# Redesigning a minibinder for a DUF4116 domain-containing protein

The target was a DUF4116 domain-containing protein from Uabimicrobium amorphum.

Target sequence: MSCMIVIACSPSQINLNEARSTDATAQDMEGYAQSDDPLLRESTAGNPNTPVSILEKLAKDQDEAVRRAVAENPNTTAAILQQLASDESWIVRDVVAFHENTDENTLRKLAEDSQYEVRLTVADNSKTPTDTLEKLSQDGNEEVQSLATKNLQMRK

Starting minibinder: MREKTEREAREEAARRAYLYYLLRRVVFKLFGDPGEPPEEIEAFVNSLDDDQLKHAYAIARRLRALLR

This is the structural model for those sequences.
């Protein structure tokens, strides 16, 4: 099998470009979000103009890369992030912990995450409640403990 | 050399994909939207073995602040 490359975009490359475009309409994005091609769904999830209703659907996608793109989308709501905080992929949960729209209750949950990288991201998030950061300063992981302790002291 | 479980392989693939996205986003933030991502980023990410991937991912996490 050889990769078809080329100068002009193939039909599926044209659709990927459209899914990434700030000019794509909500109707176009609904079609892209239902595509059998996971790259098209992922590109739609990453588009900053994708309507929240479509992001809600893509947050339940079977493909981890699609759900991760939803968690990274700057317009993803706190409610969608709360749902993704229970994702099976710890990388999706880590992206949720980093997101600026993630609310305090979701951060409290992620502070108890089994994956230390997720807890480390919670310790680094400026919106993490002080009592949660205090718990993280007693974390069993030395990096989480050290970062949480430092950030607690910076809050005074 | 230990054989990878299916779960470990999936986590490695997710880490590669996320490292790829972080690097693209950093490039976008620093230089503007390139449209098509540079092929060098994908080739680089795919060339990393497990240990290199873990280190590159840890570094990229610190660079995430550039995306805020």
């Amino acid at each position: 099998m050889s990769c078809m490359i080329v100068i002009a975009c193939s039909p599926s490359q044209i659709n990927l470009n459209e899914a990434r475009s700030t000019d794509a309409t909500a109707q176009d994005m609904e079609g892209y979000a239902q595509s059998d091609d996971p790259l098209l769904r992922e590109s739609t999830a990453g588009n900053p103009n994708t309507p929240v209703s479509i992001l809600e659907k893509l947050a339940k996608d079977q493909d981890e890369a699609v759900r991760r793109a939803v968690a990274e989308n700057p317009n993803t709501t706190a409610a969608i992030l709360q749902q993704l905080a229970s994702d099976e992929s710890w990388i999706v949960r880590d992206v949720v912990a980093f997101h600026e729209n993630t609310d305090e209750n979701t951060l409290r949950k992620l502070a108890e995450d089994s994956q230390y990288e997720v807890r480390l991201t919670v310790a680094d998030n400026s919106k993490t409640p002080t009592d949660t950061l205090e718990k993280l300063s007693q974390d069993g992981n030395e990096e989480v403990q050290s970062l949480a302790t430092k950030n607690l002291q910076m809050r005074k | 050399m230990r054989e990878k479980t299916e779960r470990e392989a999936r986590e490695e693939a997710a880490r590669r994909a996320y490292l790829y996205y972080l690097l693209r986003r950093v490039v976008f933030k620093l230089f503007g939207d390139p449209g098509e991502p540079p092929e060098e980023i994908e080739a680089f990410v795919n060339s990393l073995d497990d240990d290199q991937l873990k280190h590159a991912y840890a570094i990229a996490r610190r660079l995430r602040a550039l995306l805020r």

Every structure here was computed rather than measured, so take each effect on binding as a prediction.

## Tyr18Val, Ala65Val and Arg68Lys

We began with three swaps in the binder. Its Tyr18, in helix 1, lay against the target's Arg68, Glu72, Ile91 and Val95. Ala65, in helix 3, grazed the target's Phe98, while the binder's terminal Arg68 rested on that residue and hydrogen-bonded to its backbone.

Predicted affinity fell, and the starting design remained the running best. No reliable binding arrangement emerged. Valine probably could not cover the tyrosine's patch, though any of the swaps could have contributed.

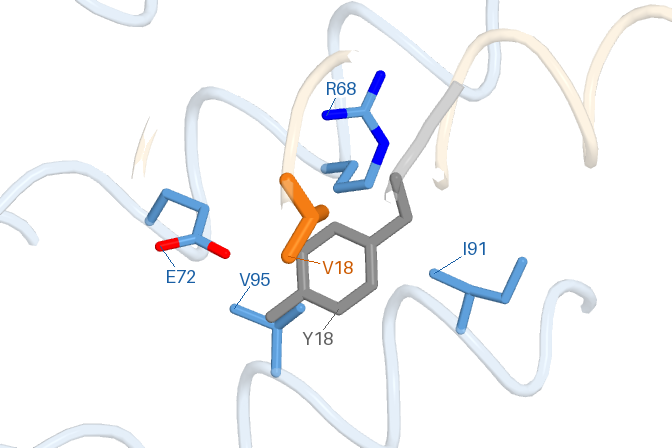
Tyr18Val beside target Arg68, Glu72, Ile91 and Val95, with the old side chain gray, the new one orange and target residues blue. Here and below, any dashes link polar atoms that lie close in one sampled model; the discussion ignores those that don't recur across predictions.

## Glu11Ala, Glu36Val and Arg64Ile

The binder's Glu11 brushed target Trp90 and Ile91, and its loop residue Glu36 hydrogen-bonded to target Gln13. Arg64, in helix 3, formed a salt bridge with the target's Asp94, leaned on Phe98 and hydrogen-bonded to Thr121.

This set was predicted to weaken binding and was dropped. Its placement was uncertain, but isoleucine lacks arginine's charge and hydrogen-bonding groups, making position 64 a reasonable suspect.

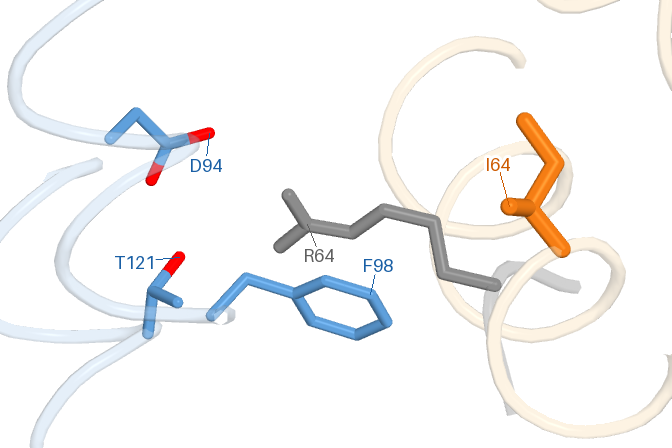
Arg64Ile near target Asp94, Phe98 and Thr121.

## Arg25Tyr

Next came a single swap in helix 1, where Arg25 made a salt bridge with the target's Glu72.

Predicted affinity rose sharply, giving us a new running best. Tyr25 settled against target Phe98, and the binder shifted. Its Tyr18 now reached target Trp90 and Asp94, and its Tyr21 reached Val95, while Tyr57 left Trp90 and Arg61 lost a hydrogen bond to Glu117's backbone. Burying aromatic surface and reseating the helix apparently outweighed the salt bridge.

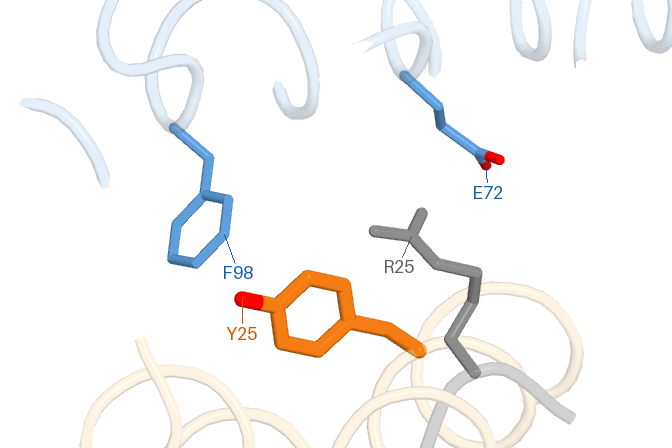
Arg25Tyr with target Glu72 and Phe98.

## Ala14Glu

The binder's Ala14, earlier in helix 1, sat against target Trp90. Glutamate here was predicted to be tolerated, with no real change, and we kept alanine. Glu14 retained the contact and added a hydrogen bond to Trp90, perhaps only repaying the cost of pulling a charge away from water.

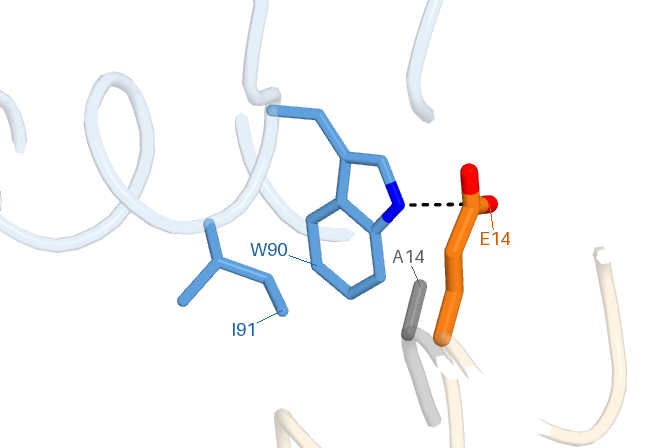
Ala14Glu beside target Trp90 and Ile91.

## Tyr25Thr

This step returned to the binder's Tyr25, which lay on target Phe98. Threonine was predicted to weaken binding greatly, so tyrosine stayed. Thr25 merely grazed target Glu72, and was evidently too short to reach Phe98.

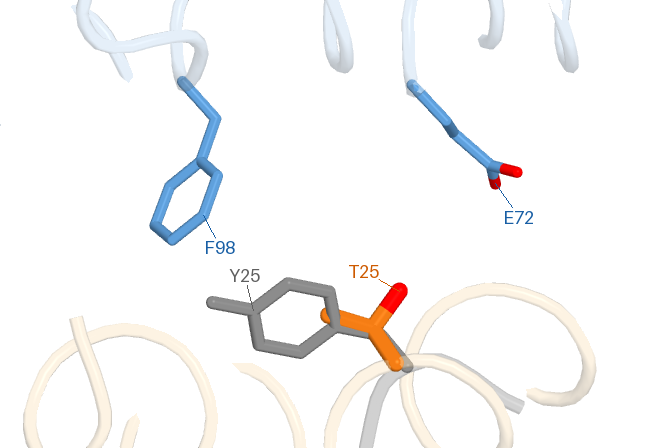
Tyr25Thr with target Glu72 and Phe98.

## Ala17Arg, Pro38Ala and Ala58Arg

The binder's Ala17, in helix 1, lightly touched target Ile91. Pro38 in helix 2 and Ala58 in helix 3 had no lasting partners on the target.

Predicted affinity increased, and all three swaps entered the running best. Arg17 formed a salt bridge with target Glu64 and lay along Ile91, Arg58 paired with target Glu143, and Ala38 stayed clear. The binder's Tyr21 traded target Glu72 and Val95 for Ile91. Long, positive side chains plausibly suited these acidic flanks, although no swap was tested alone.

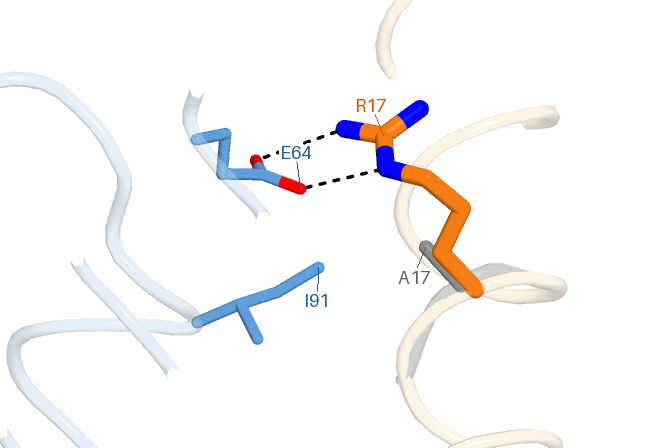
Ala17Arg with target Glu64 and Ile91.

## Arg17Ala, Tyr25Arg and Arg58Ala

Here three binder positions reverted to their starting residues: Arg17, which met target Glu64 and Ile91; Tyr25, on Phe98; and Arg58, paired with Glu143.

The reversal was predicted to be severely damaging and was discarded. No dependable complex emerged. Only Pro38Ala remained of the earlier changes, suggesting that it could not sustain the gains by itself.

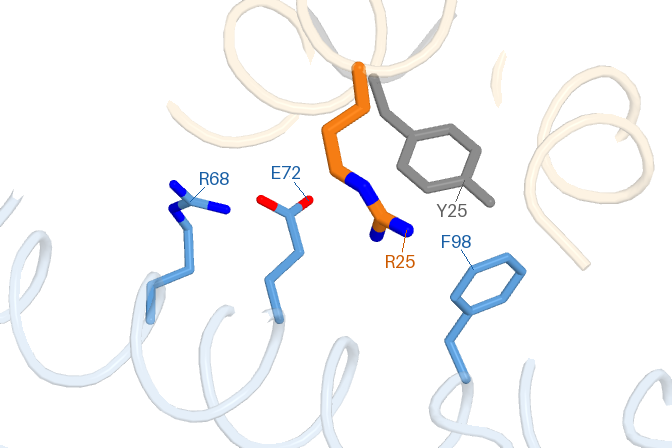
Tyr25Arg, laid onto the earlier design's pose, near target Arg68, Glu72 and Phe98.

## Asp33Tyr, Arg61Lys and Arg64Glu

The binder's loop residue Asp33 paired with target Arg20. In helix 3, Arg61 and Arg64 both engaged the target's Asp94 and Thr121, with Arg61 resting on Leu120 and Arg64 on Phe98.

Predicted affinity fell steeply, leaving the running best unchanged. The binder could not be placed with confidence. Glu64 would presumably repel target Asp94, and lysine, though positive, offers fewer hydrogen bonds than arginine.

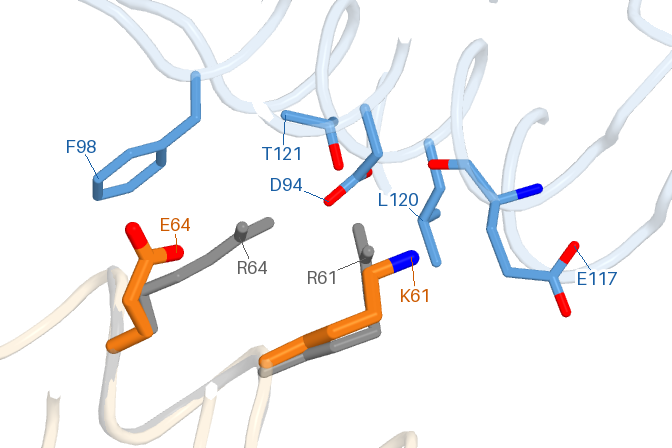
Arg61Lys and Arg64Glu, laid onto the earlier design's pose, near target Asp94, Phe98 and Thr121.

## Ala14His, Arg17Tyr and Tyr21His

Along helix 1, Ala14 skimmed target Trp90 and Ile91, Arg17 met Glu64 and Ile91, and Tyr21 lay against the target's Arg68 and Ile91.

Together these swaps were predicted to weaken binding substantially, and none was kept. Yet His14 hydrogen-bonded to target Glu64, His14 and Tyr17 touched Ile91, and Tyr17 and His21 both leaned on and hydrogen-bonded to target Arg68. Perhaps these neutral contacts could not replace the salt bridge and the larger ring at 21.

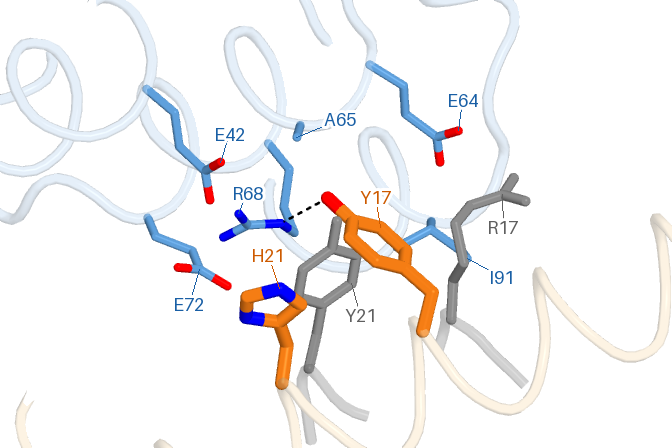
Arg17Tyr and Tyr21His near target Glu64, Arg68, Glu72 and Ile91.

## Arg61Trp, Arg62Ala and Arg64Asn

Of these binder arginines, Arg61 and Arg64 gripped target Asp94 and Thr121, while Arg62 had no regular partner. Predicted affinity decreased drastically, and we set the variant aside. Its position was unresolved, but neither tryptophan nor asparagine could supply the charge that Asp94 seemed to need.

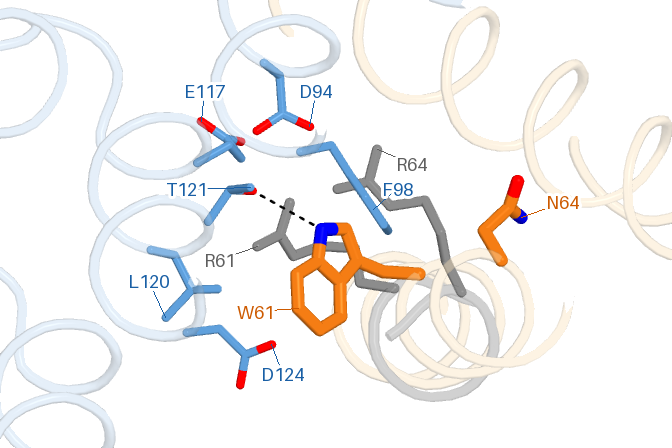
Arg61Trp and Arg64Asn near target Asp94, Phe98, Leu120 and Thr121.

## Arg61Glu

Now the binder's Arg61 changed alone, putting its contacts with target Asp94, Leu120 and Thr121 to the test.

The swap was predicted to be highly damaging, so arginine stayed. Glu61 only brushed target Glu117 and Leu120. The binder's Tyr18 also lost its hydrogen bond to Asp94, although Arg58 gained one to target Tyr116. A shorter, negative side chain in this acidic patch probably added repulsion to the loss of the salt bridge.

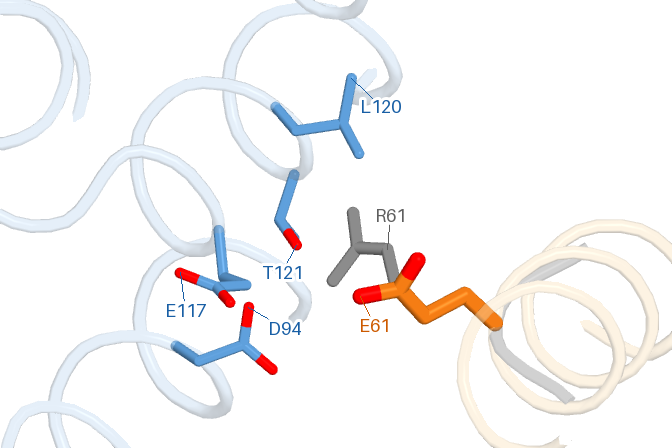
Arg61Glu among target Asp94, Glu117, Leu120 and Thr121.

## Asp33Glu

Back in the binder's loop, Asp33 formed its salt bridge with target Arg20. With glutamate, predicted affinity held about level, and the running best stood. Glu33 made no persistent contact, so this peripheral pairing likely contributed little.

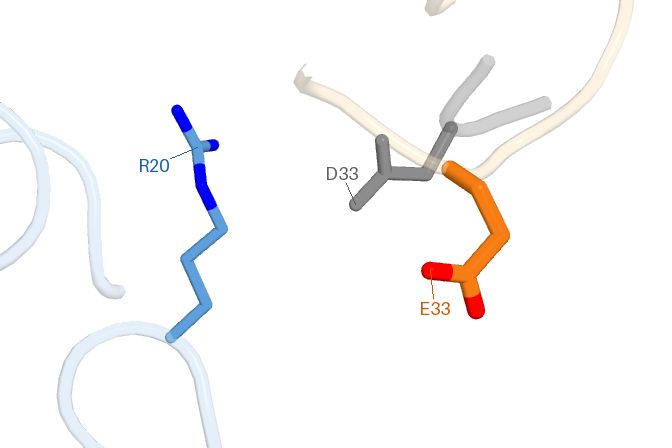
Asp33Glu near target Arg20.

## Tyr18Trp, Tyr57Arg and Arg68His

The binder's Tyr18 covered target Trp90, Ile91 and Asp94, hydrogen-bonding to the last. Tyr57, in helix 3, hydrogen-bonded to target Tyr116 and Glu117, and the binder's Arg68 held Phe98.

The combination was predicted to be tolerated, without a clear gain, and was not adopted. Trp18 preserved tyrosine's contacts and added target Glu117, His68 kept the hold on Phe98, and Arg57 disengaged. The binder's Ala14 settled on Trp90, while Arg61 exchanged Asp94 and Thr121 for a salt bridge with target Asp124. Gains and losses may have cancelled.

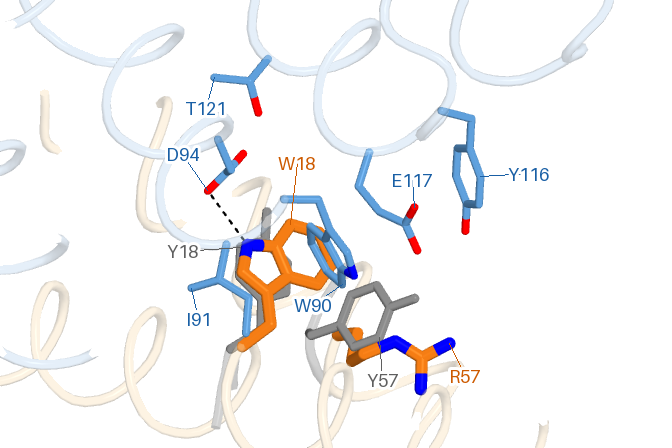
Tyr18Trp and Tyr57Arg near target Trp90, Asp94, Tyr116 and Glu117.

## Tyr21Ile, Asp33Asn and Arg62Val

The binder's Tyr21 spanned target Arg68 and Ile91, Asp33 paired with Arg20, and Arg62 had no stable contact.

Predicted affinity decreased, and we moved on without these swaps. Ile21 kept target Arg68 but lost Ile91, while Asn33 and Val62 were unengaged. Since the Arg20 pairing had seemed dispensable, the missing ring was the likelier cause.

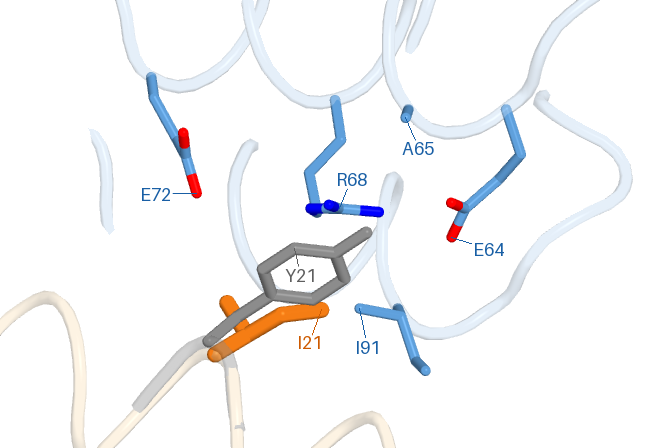
Tyr21Ile near target Arg68, Glu72 and Ile91.

## Tyr21Gln, Asp33Tyr and Arg62Glu

The same binder positions changed again: Tyr21 on target Arg68 and Ile91, Asp33 beside Arg20, and the unpartnered Arg62.

These swaps were predicted to weaken binding and were left behind. Gln21 touched and hydrogen-bonded to target Arg68 but missed Ile91, and Tyr33 and Glu62 found no partner. Like histidine and isoleucine, glutamine seemed to cover too little, though position 21 never changed alone.

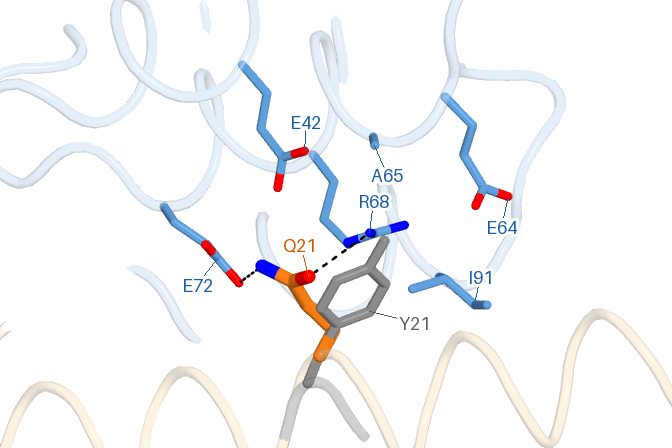
Tyr21Gln near target Arg68, Glu72 and Ile91.

## Phe28Gly

The binder's Phe28, in helix 1, had no sustained contact with the target. Glycine left predicted affinity essentially unchanged, and we retained phenylalanine. Gly28 made no contact either, while the binder's Glu36 picked up target Leu39 and Glu42 without evident benefit.

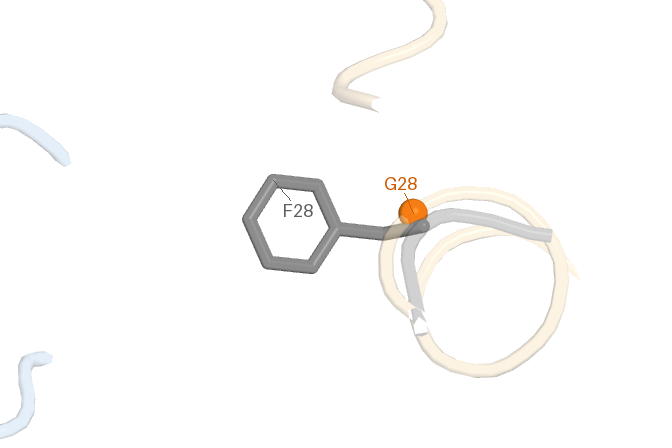
Phe28Gly, with no target residue close enough to be drawn.

## Tyr18Phe, Arg61Tyr and Arg68Tyr

The binder's Tyr18 and Arg61 both engaged target Asp94, by a hydrogen bond and a salt bridge respectively, and its Arg68 held target Phe98.

Predicted affinity fell a long way, and the running best stood. No trustworthy arrangement emerged. Removing the hydroxyl at 18 and the charge at 61 may have left Asp94 poorly partnered.

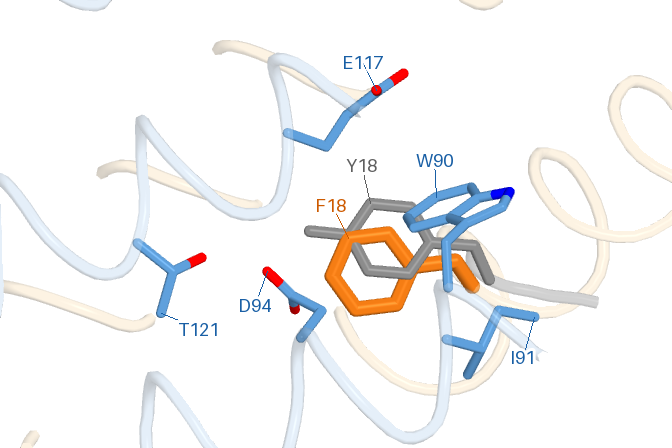
Tyr18Phe near target Trp90, Ile91 and Asp94.

## Arg61Phe, Arg62Trp and Arg64Met

This step replaced the binder's free Arg62 along with Arg61 and Arg64, the partners of target Asp94 and Thr121.

The set was predicted to be very damaging and was rejected. The binder's placement was again unclear. Hydrophobic side chains might suit target Leu120 and Phe98, but would probably cover Asp94 without balancing its charge.

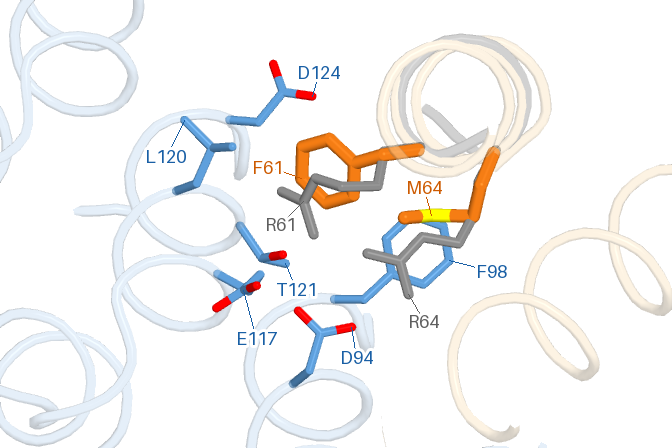
Arg61Phe and Arg64Met near target Asp94, Phe98, Leu120 and Thr121.

## Arg15His, Tyr57Val and Ala60Leu

The binder's Arg15, in helix 1, and Ala60, in helix 3, lacked consistent target contacts. Tyr57 hydrogen-bonded to target Tyr116 and Glu117 and leaned on the latter.

The trio was predicted to strengthen binding and became the running best. His15 lay against target Trp90 and hydrogen-bonded to Glu117, while Val57 and Leu60 stayed off the target. The binder's Ala14 settled on Trp90, and Tyr21 traded Ile91 for Glu72 and Val95. Histidine's ring plausibly helped, but its contribution was not isolated.

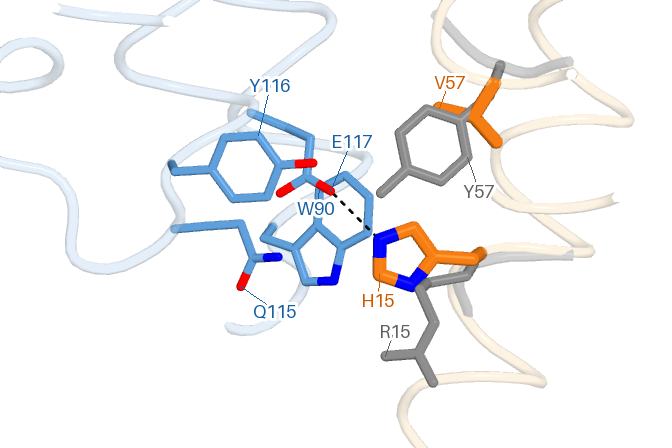
Arg15His and Tyr57Val near target Trp90, Tyr116 and Glu117.

## The final design

That variant was the overall best, carrying Arg15His, Ala17Arg, Arg25Tyr, Pro38Ala, Tyr57Val, Ala58Arg and Ala60Leu. Its interface was confidently modelled, and its predicted affinity was far above the start's.

Final sequence: MREKTEREAREEAAHRRYLYYLLRYVVFKLFGDPGEPAEEIEAFVNSLDDDQLKHAVRILRRLRALLR

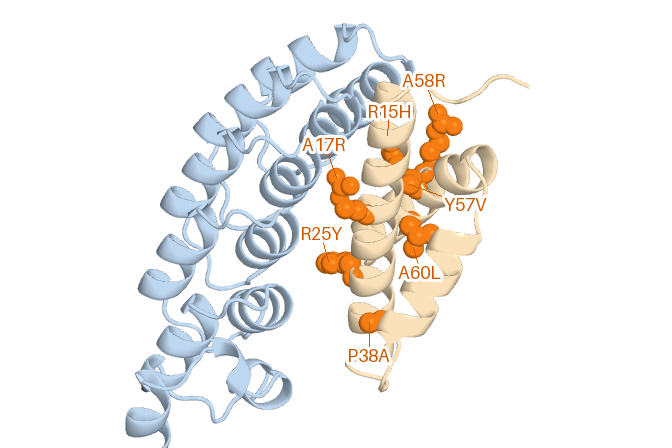
The whole final complex, with the target pale blue, the binder pale orange and side chains that differ from the start as orange spheres.

## What this target wants from a binder

On helix 1, the predictions favored rings. Tyr25 against target Phe98 had the clearest support. Position 18 suited a large aromatic that could cover target Trp90 and Ile91 and hydrogen-bond to Asp94. Tyr21 spread across the target's Arg68, Glu72 and Val95, and His15 joined Trp90 and Glu117.

Facing the acidic patches, the predictions favored arginine: binder positions 61 and 64 at target Asp94 and Thr121, and, on evidence from combined swaps, 17 at Glu64 and 58 at Glu143. The binder's last residue held target Phe98 as either arginine or histidine.

They argued against smaller side chains at 18, 21 and 25, and against acidic or uncharged replacements at 61 and 64. Extra hydrogen bonds alone did not ensure higher predicted affinity.